Edits to a minibinder against a Rhizobiaceae DUF1353 domain-containing protein

Target sequence: MKKSNADIADELVSYMKFVLKPTKYFGPPVPIVPFADWDYYYVERLLEWTPTSRTLMTVKDVKVPRGFVTDLASIPRPLWSILPRQARYTYPAVLHDFLYWFQPCEREEADDVLRLAMEELDVPAATSSTIYGAVRMGGAASWRENAERRAAGERRILVDFPPDPKITWAIWKADPNKFQADPNVFQ

Starting binder, 64 residues: MLSPWEMAKVASDKFIEVFAKKLAEMTPEELKKFFEKRLKKFVKVILSGDLKIFEEYIAELENQ

Computed backbone of the complex, before any changes:
């Protein structure tokens, strides 16, 4: 029997569960797929994170929808070298970029989500504290720039997914029909 | 003894407090340059884990 694309995806998810221990705060592992120019990525299925502590936020969970496009830029690039290289350590950055794009909460709350998500994945305290402090100090630039870009009409949730791994973000983003309208995130 | 978390929290809160007006008035491009000039020192201070270095950094911020 030939493997379908769904079968291949299921095998990848099973492998990721074996390699990347699931946590009680994150849902199952989610593929983060690069466009061919390697600057932008899309989330291949729903990425959920649910805080267990109510002291930091009123939102029950963070749900990053399938097709969310991110460049991970809410974390300053010089700090990428101190984050552990395993794939699971990308998820806190994806959550943070999602909140920085749609802004359903205050920036401080988005930065707290980043910190808590890194702690859940056992990012060393010195590393996570440094990244947290840096986004607190410098994140206003990305936050305001994203608000301006979103107000100008830039979309970040795909409705059509690139069929060929050679397709770049630069080409794909040029067609507004590839994107959904912005969702009502978190109500 | 302050943990890395406590040092980062105190230092970033102080930074925001001291520069609150500038942070509100600058464009995103100006903010990027402003922060880039200061990021390397912040990282060294927190990763050092040294209370004296941390306290000197806080004093520098307060003299802005």
């Amino acid at each position: 029997m030939k493997k379908s694309n769904a079968d291949i995806a299921d095998e990848l998810v099973s492998y990721m569960k074996f390699v990347l221990k699931p946590t009680k705060y994150f849902g199952p592992p989610v593929p983060i797929v690069p466009f061919a120019d390697w600057d932008y990525y899309y989330v291949e299925r729903l990425l959920e994170w649910t805080p267990t502590s109510r002291t930091l936020m009123t939102v029950k969970d963070v749900k990053v929808p399938r097709g969310f496009v991110t460049d991970l830029a809410s974390i300053p690039r010089p700090l990428w070298s101190i984050l552990p290289r395993q794939a699971r350590y990308t998820y806190p950055a994806v959550l943070h970029d999602f909140l920085y794009w749609f802004q359903p909460c205050e920036r401080e709350e988005a930065d707290d989500v980043l910190r808590l998500a890194m702690e859940e994945l056992d990012v060393p305290a010195a590393t996570s504290s440094t990244i947290y402090g840096a986004v607190r100090m410098g994140g206003a630039a990305s936050w305001r720039e994203n608000a301006e870009r979103r107000a100008a009409g830039e979309r970040r949730i795909l409705v059509d997914f690139p069929p060929d791994p050679k397709i770049t973000w630069a080409i794909w983003k040029a067609d507004p029909n590839k994107f959904q309208a912005d969702p009502n995130v978190f109500q | 003894m302050l943990s890395p978390w406590e040092m980062a929290k105190v230092a970033s809160d102080k930074f925001i407090e001291v520069f609150a007006k500038k942070l509100a008035e600058m464009t995103p491009e100006e903010l990027k340059k402003f922060f880039e000039k200061r990021l390397k020192k912040f990282v060294k201070v927190i990763l050092s884990g040294d209370l004296k270095i941390f306290e000197e950094y806080i004093a520098e911020l307060e003299n802005q």

The site on this DUF1353 protein lay mainly along a helical stretch from A125 to E145, where small residues alternated with larger ones such as Y132, M137 and R144. Target R115 and a patch around P76 and P78 completed it, and the binder laid two helices against this surface. All structures and binding effects described here were computed, not measured.

1. The first mutant carried L31->E in binder helix 2, where leucine had rested against target A140 and A141. Following this edit, the target was predicted to be bound better than by the starting binder. Glutamate kept the A141 contact and formed a salt bridge with target R144, which apparently outweighed the loss of backbone hydrogen bonds from binder L23 and M26 to that arginine. This mutant became the working design.

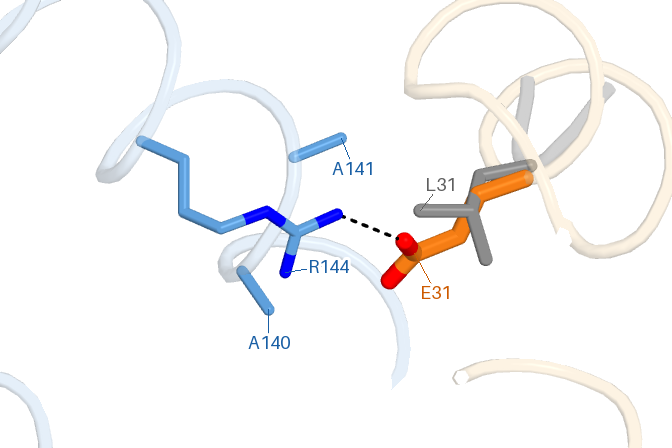
L31->E beside target A140, A141 and R144, with the old binder laid onto the new pose, the old side chain gray, the new one orange and target residues blue. These views use one predicted model apiece and draw its polar contacts as dashes; the discussion ignores those that don't recur across predictions.

2. F42->H replaced a helix 2 phenylalanine that lay across target T130, G133 and M137. The edit left the modelled hold on the target far looser than that of the working design. Histidine retained only M137, and a new salt bridge from binder K9 to target E108 did not compensate. The smaller, more polar ring was probably a poor cover for the surface around the glycine.

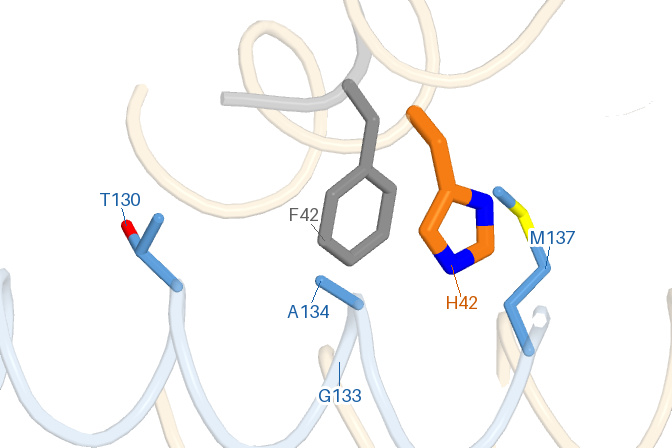
F42->H with target T130, G133, A134 and M137.

3. I16->T/I46->V altered one residue in each binder helix. I16 had only grazed target R136 and M137, as I46 had A126 and T130. Applied to the working design, the pair was predicted to be about neutral for binding. T16 remained marginal, V46 settled against T130, and binder V43 lost contact with target I82. Neither isoleucine seemed essential, but the edits were not kept.

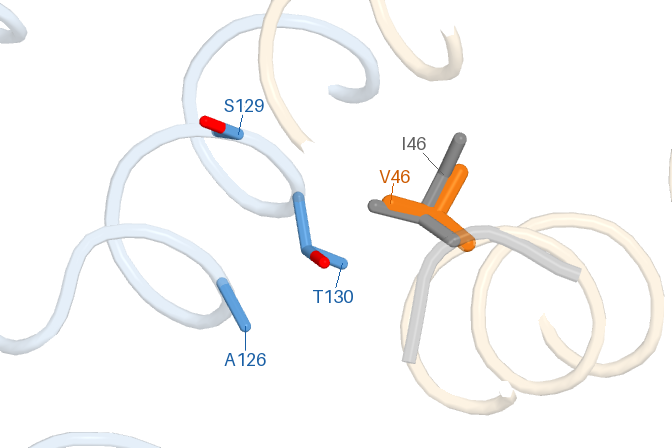
I46->V with target A126, S129 and T130.

4. E31->A shortened the binder glutamate that touched target A141 and paired with R144. When it was introduced, computed binding was greatly weakened. Alanine scarcely reached A141 and made no salt bridge, while binder F42 and V43 lost contacts with target T130 and I82, respectively. Position 31 appeared to need a side chain long enough to engage R144.

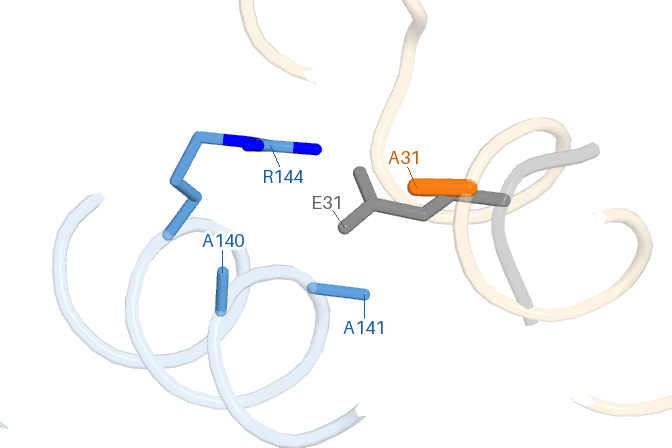
E31->A with target A140, A141 and R144.

5. F35->S removed a helix 2 ring that contacted target P76, A134, M137 and G138. After this edit, the target was expected to be bound less well than by the working design. Serine exchanged that packing for a hydrogen bond to the M137 backbone, and binder F42 drew away from target T130. The new bond, even with contacts gained elsewhere, seemingly did not repay these losses.

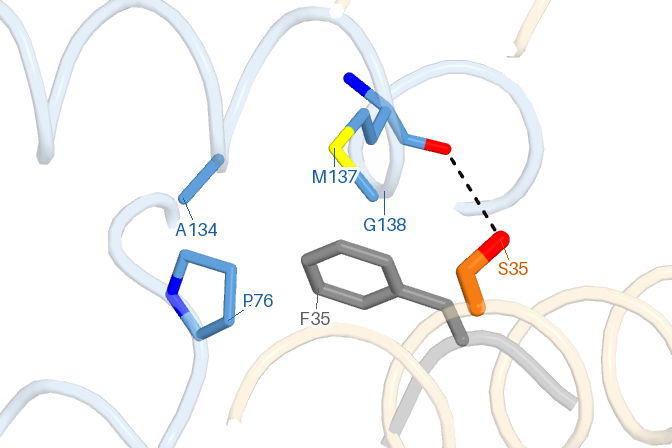
F35->S with target P76, A134, M137 and G138.

6. F15->Y added a hydroxyl to a helix 1 ring that leaned on target M137. The edit left the predicted grip on the target tighter than that of the working design. Tyrosine still lay against M137, and binder P28 regained a contact with target A141. No hydrogen bond to the target appeared for the hydroxyl, so the contacts did not clearly explain the gain. Y15 joined E31 in the working design.

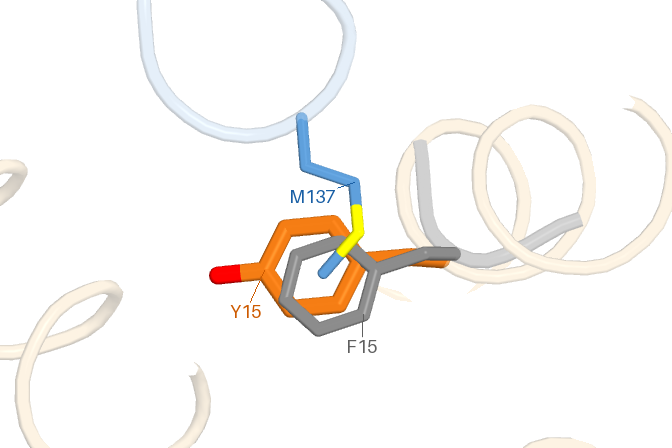
F15->Y with target M137.

7. F42->H was made again, now alongside Y15, in a binder whose F42 covered target T130, G133, A134 and M137. In this setting the edit was predicted to be detrimental to binding. Histidine again kept only M137, and binder P4 and I46 lost their contacts with target A126 and T130. A loss in both backgrounds supported the inference that this patch preferred a broad nonpolar ring.

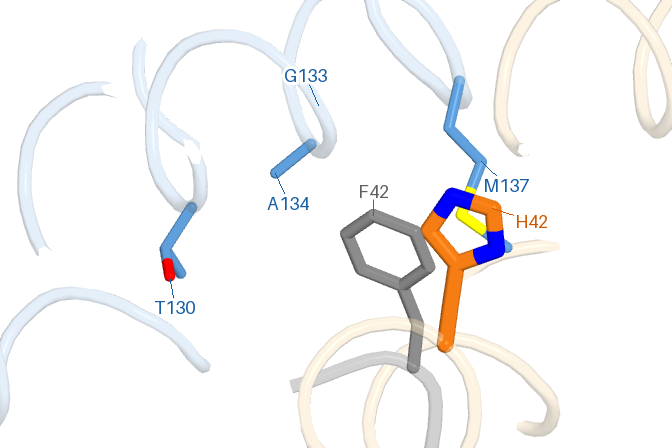
F42->H with target T130, G133, A134 and M137 drawn around it.

8. P28->F placed an aromatic residue near the start of binder helix 2, where proline met target A141 and R144. When it entered the working design, modelled binding was weakened. Phenylalanine kept both partners and also reached target E145 and E148, so broader contact was no guarantee of improvement. A nonpolar ring may have sat poorly beside two carboxylates, or proline may have helped to start the helix.

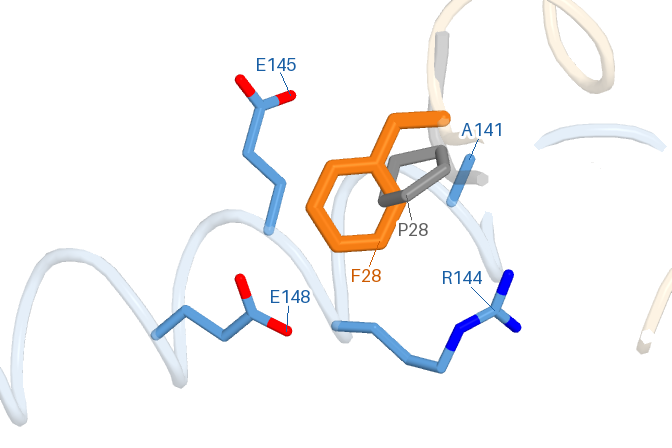
P28->F with target A141, R144, E145 and E148.

9. P4->A/A8->L changed the early part of binder helix 1, where P4 touched target A126 and A8 faced S129. Following these edits, the target was predicted to be bound far worse than by the working design. The mutant could not be placed reliably on the target, so its contacts were unknown. Leucine may have been too bulky for the space against S129, but its effect could not be separated from the loss of proline.

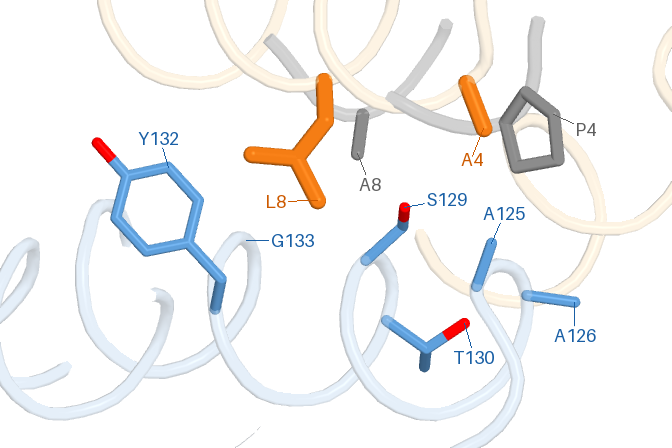
P4->A/A8->L with target A125, A126, S129, T130, Y132 and G133.

10. F35->Y extended the binder ring that sat among target P76, A134, M137 and G138. The edit loosened the computed hold relative to the working design. Tyrosine made a hydrogen bond to the A134 backbone and kept the other contacts except P76, while binder P4 and F42 parted from target A126 and T130. Accommodating the hydroxyl may have shifted the binder. As with serine, a bond to the target backbone brought no net benefit.

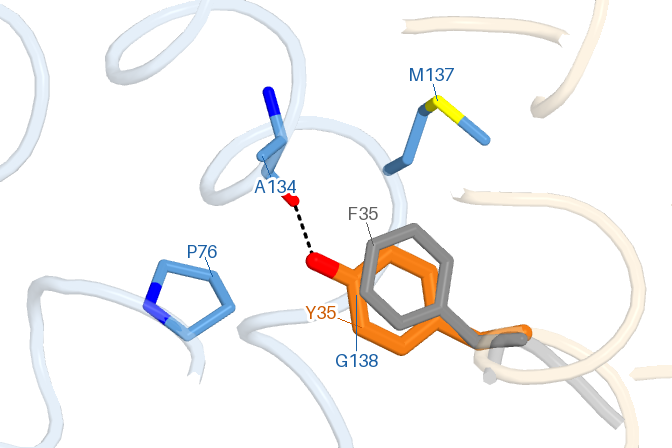
F35->Y with target P76, A134, M137 and G138.

11. W5->S/S12->L exchanged two residues of binder helix 1. W5 had lain against target R115 and Y132, with a backbone hydrogen bond to S129, and S12 had sat against G133 and M137. Together the edits were predicted to be severely detrimental to binding. No dependable bound arrangement emerged. Leucine could have crowded the close approach to G133, or serine could have left R115 and Y132 uncovered, but neither edit was tested alone.

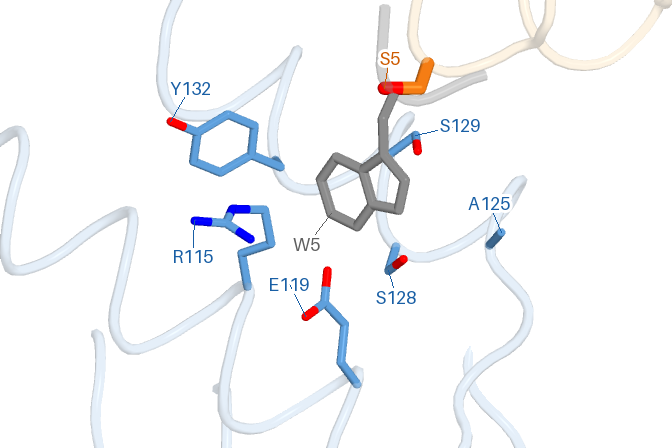
W5->S with nearby target residues, including R115, S129 and Y132.

12. Y15->I put a branched aliphatic side chain in place of the binder ring resting on target M137. When it was introduced, predicted binding fell sharply. The position of the binder became too uncertain for contacts to be read. Since phenylalanine and tyrosine had both engaged M137, the likely requirement was an aromatic face, a common partner for methionine sulfur.

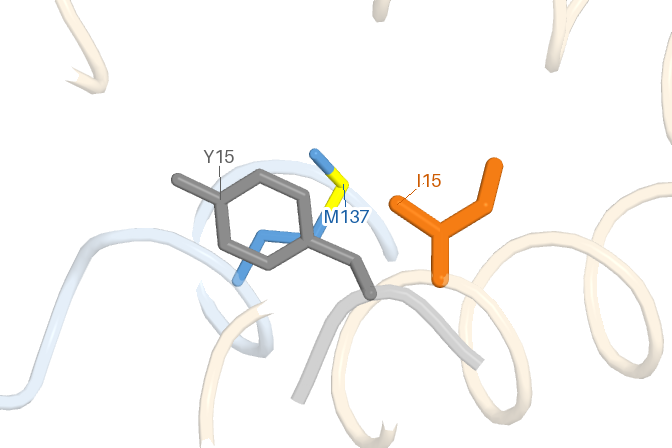
Y15->I with target M137, the mutant laid onto the earlier design's pose.

13. F35->T brought a small branched residue to the binder position touching target P76, A134, M137 and G138. Following this edit, the target was expected to be bound about as well as by the working design. Threonine held M137 and G138, binder L39 gained target A134 and M137, and binder E36 reached target P78. The ring thus appeared dispensable, perhaps because neighbors shared the packing. The edit was not carried forward.

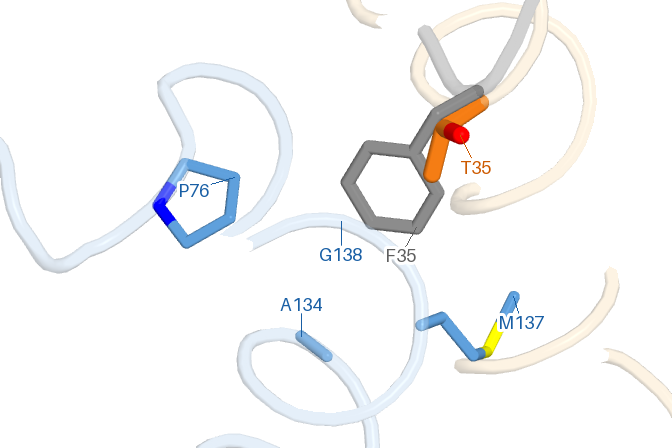
F35->T with target P76, A134, M137 and G138.

14. W5->L/F35->N replaced two binder aromatics, W5 against target R115 and Y132, and F35 against P76, A134, M137 and G138. The pair left the predicted hold tighter than that of the working design. Leucine preserved both tryptophan contacts and the backbone hydrogen bond to target S129, whereas asparagine touched only G138. Binder K9, S12 and L39 gained target Y132, R136 and M137, respectively. Smaller side chains may have let the helices seat better, though neither edit could be credited alone. Both entered the working design.

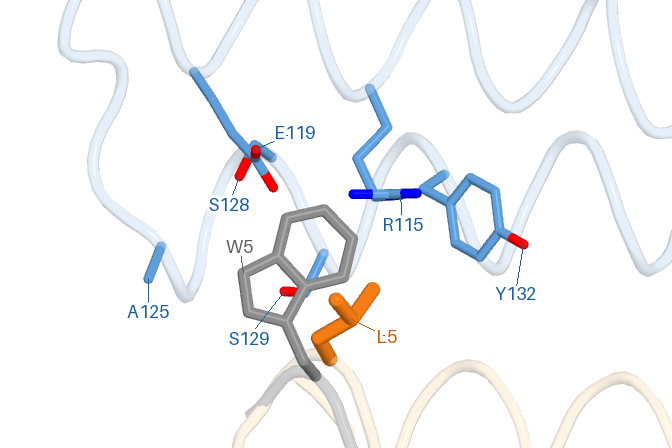
W5->L with nearby target residues, including R115, S129 and Y132.

15. E31->M removed the charge from the binder residue that touched target A141 and formed the salt bridge with R144. Applied to this binder, the edit was predicted to be roughly neutral. Methionine lay along A140, A141 and R144, and binder M26 and P28 also engaged the arginine. Set beside the poorer leucine and alanine, this suggested that reaching R144 mattered more than charge itself. The working design kept glutamate.

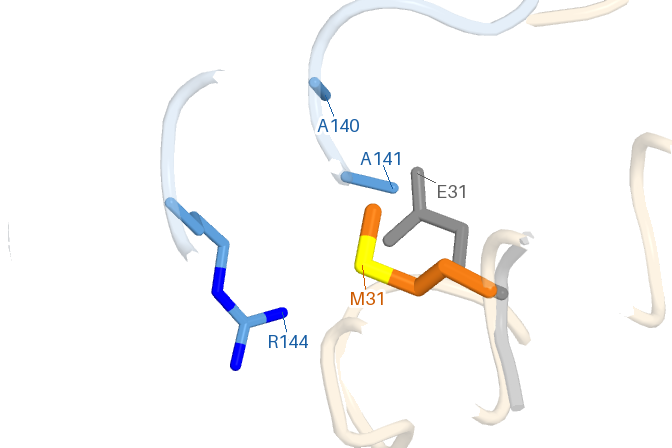
E31->M with target A140, A141 and R144.

16. L47->F enlarged a binder helix 2 residue in contact with target A126 and T130. When it was introduced, computed binding was left essentially unchanged. Phenylalanine added target T127 and a backbone hydrogen bond to T130, but binder P4 lost target A126 and binder S12 lost target G133. The gains and losses plausibly cancelled, and leucine was retained.

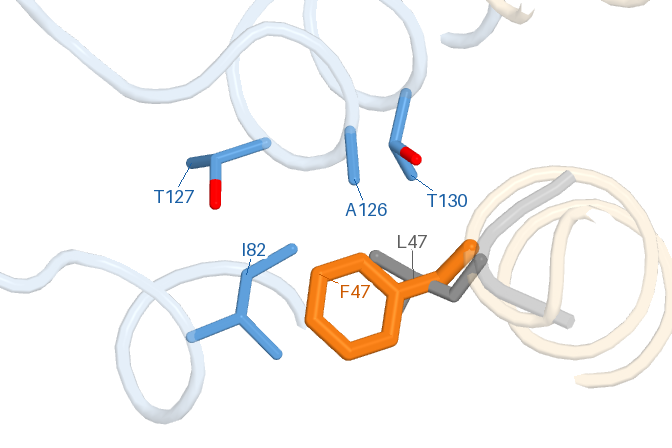
L47->F with target I82, A126, T127 and T130.

The best design was mutant 14, which carried W5->L/F15->Y/L31->E/F35->N and was predicted to bind far better than the starting binder, with a confidently modelled interface.

Final sequence: MLSPLEMAKVASDKYIEVFAKKLAEMTPEEEKKFNEKRLKKFVKVILSGDLKIFEEYIAELENQ

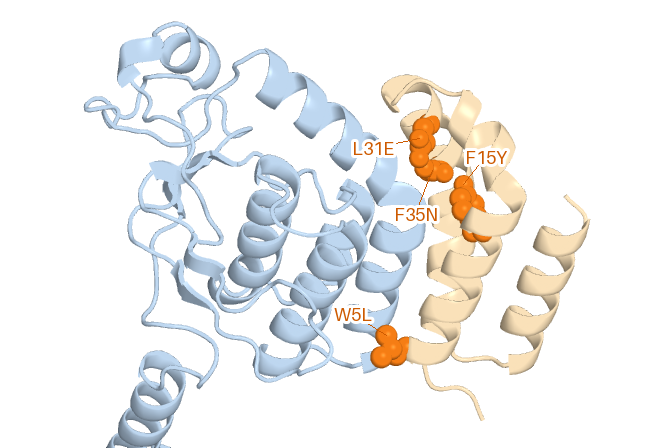
The whole final complex, with the target pale blue, the binder pale orange and the side chains that differ from the start as orange spheres.

Overall, the predictions favored a binder that flanked target M137 with aromatic rings, tyrosine at position 15 and phenylalanine at 42, the latter also covering target G133 and A134. At binder position 31 they favored a long side chain that reached target R144, either glutamate or methionine. Position 5 covered target R115 and Y132 as leucine or tryptophan, and position 35 accepted threonine or, together with L5, asparagine. Nonpolar binder residues at 39, 43, 46 and 47 lined the target from P76 and P78 across to A126 and T130, and binder K32, which was never varied, paired with target E145.

The predictions disfavored isoleucine at binder position 15, histidine at 42, alanine at 31, phenylalanine at 28, and serine or tyrosine at 35. They also suggested keeping positions 8 and 12 small where they faced target S129 and G133, although that rested only on paired edits.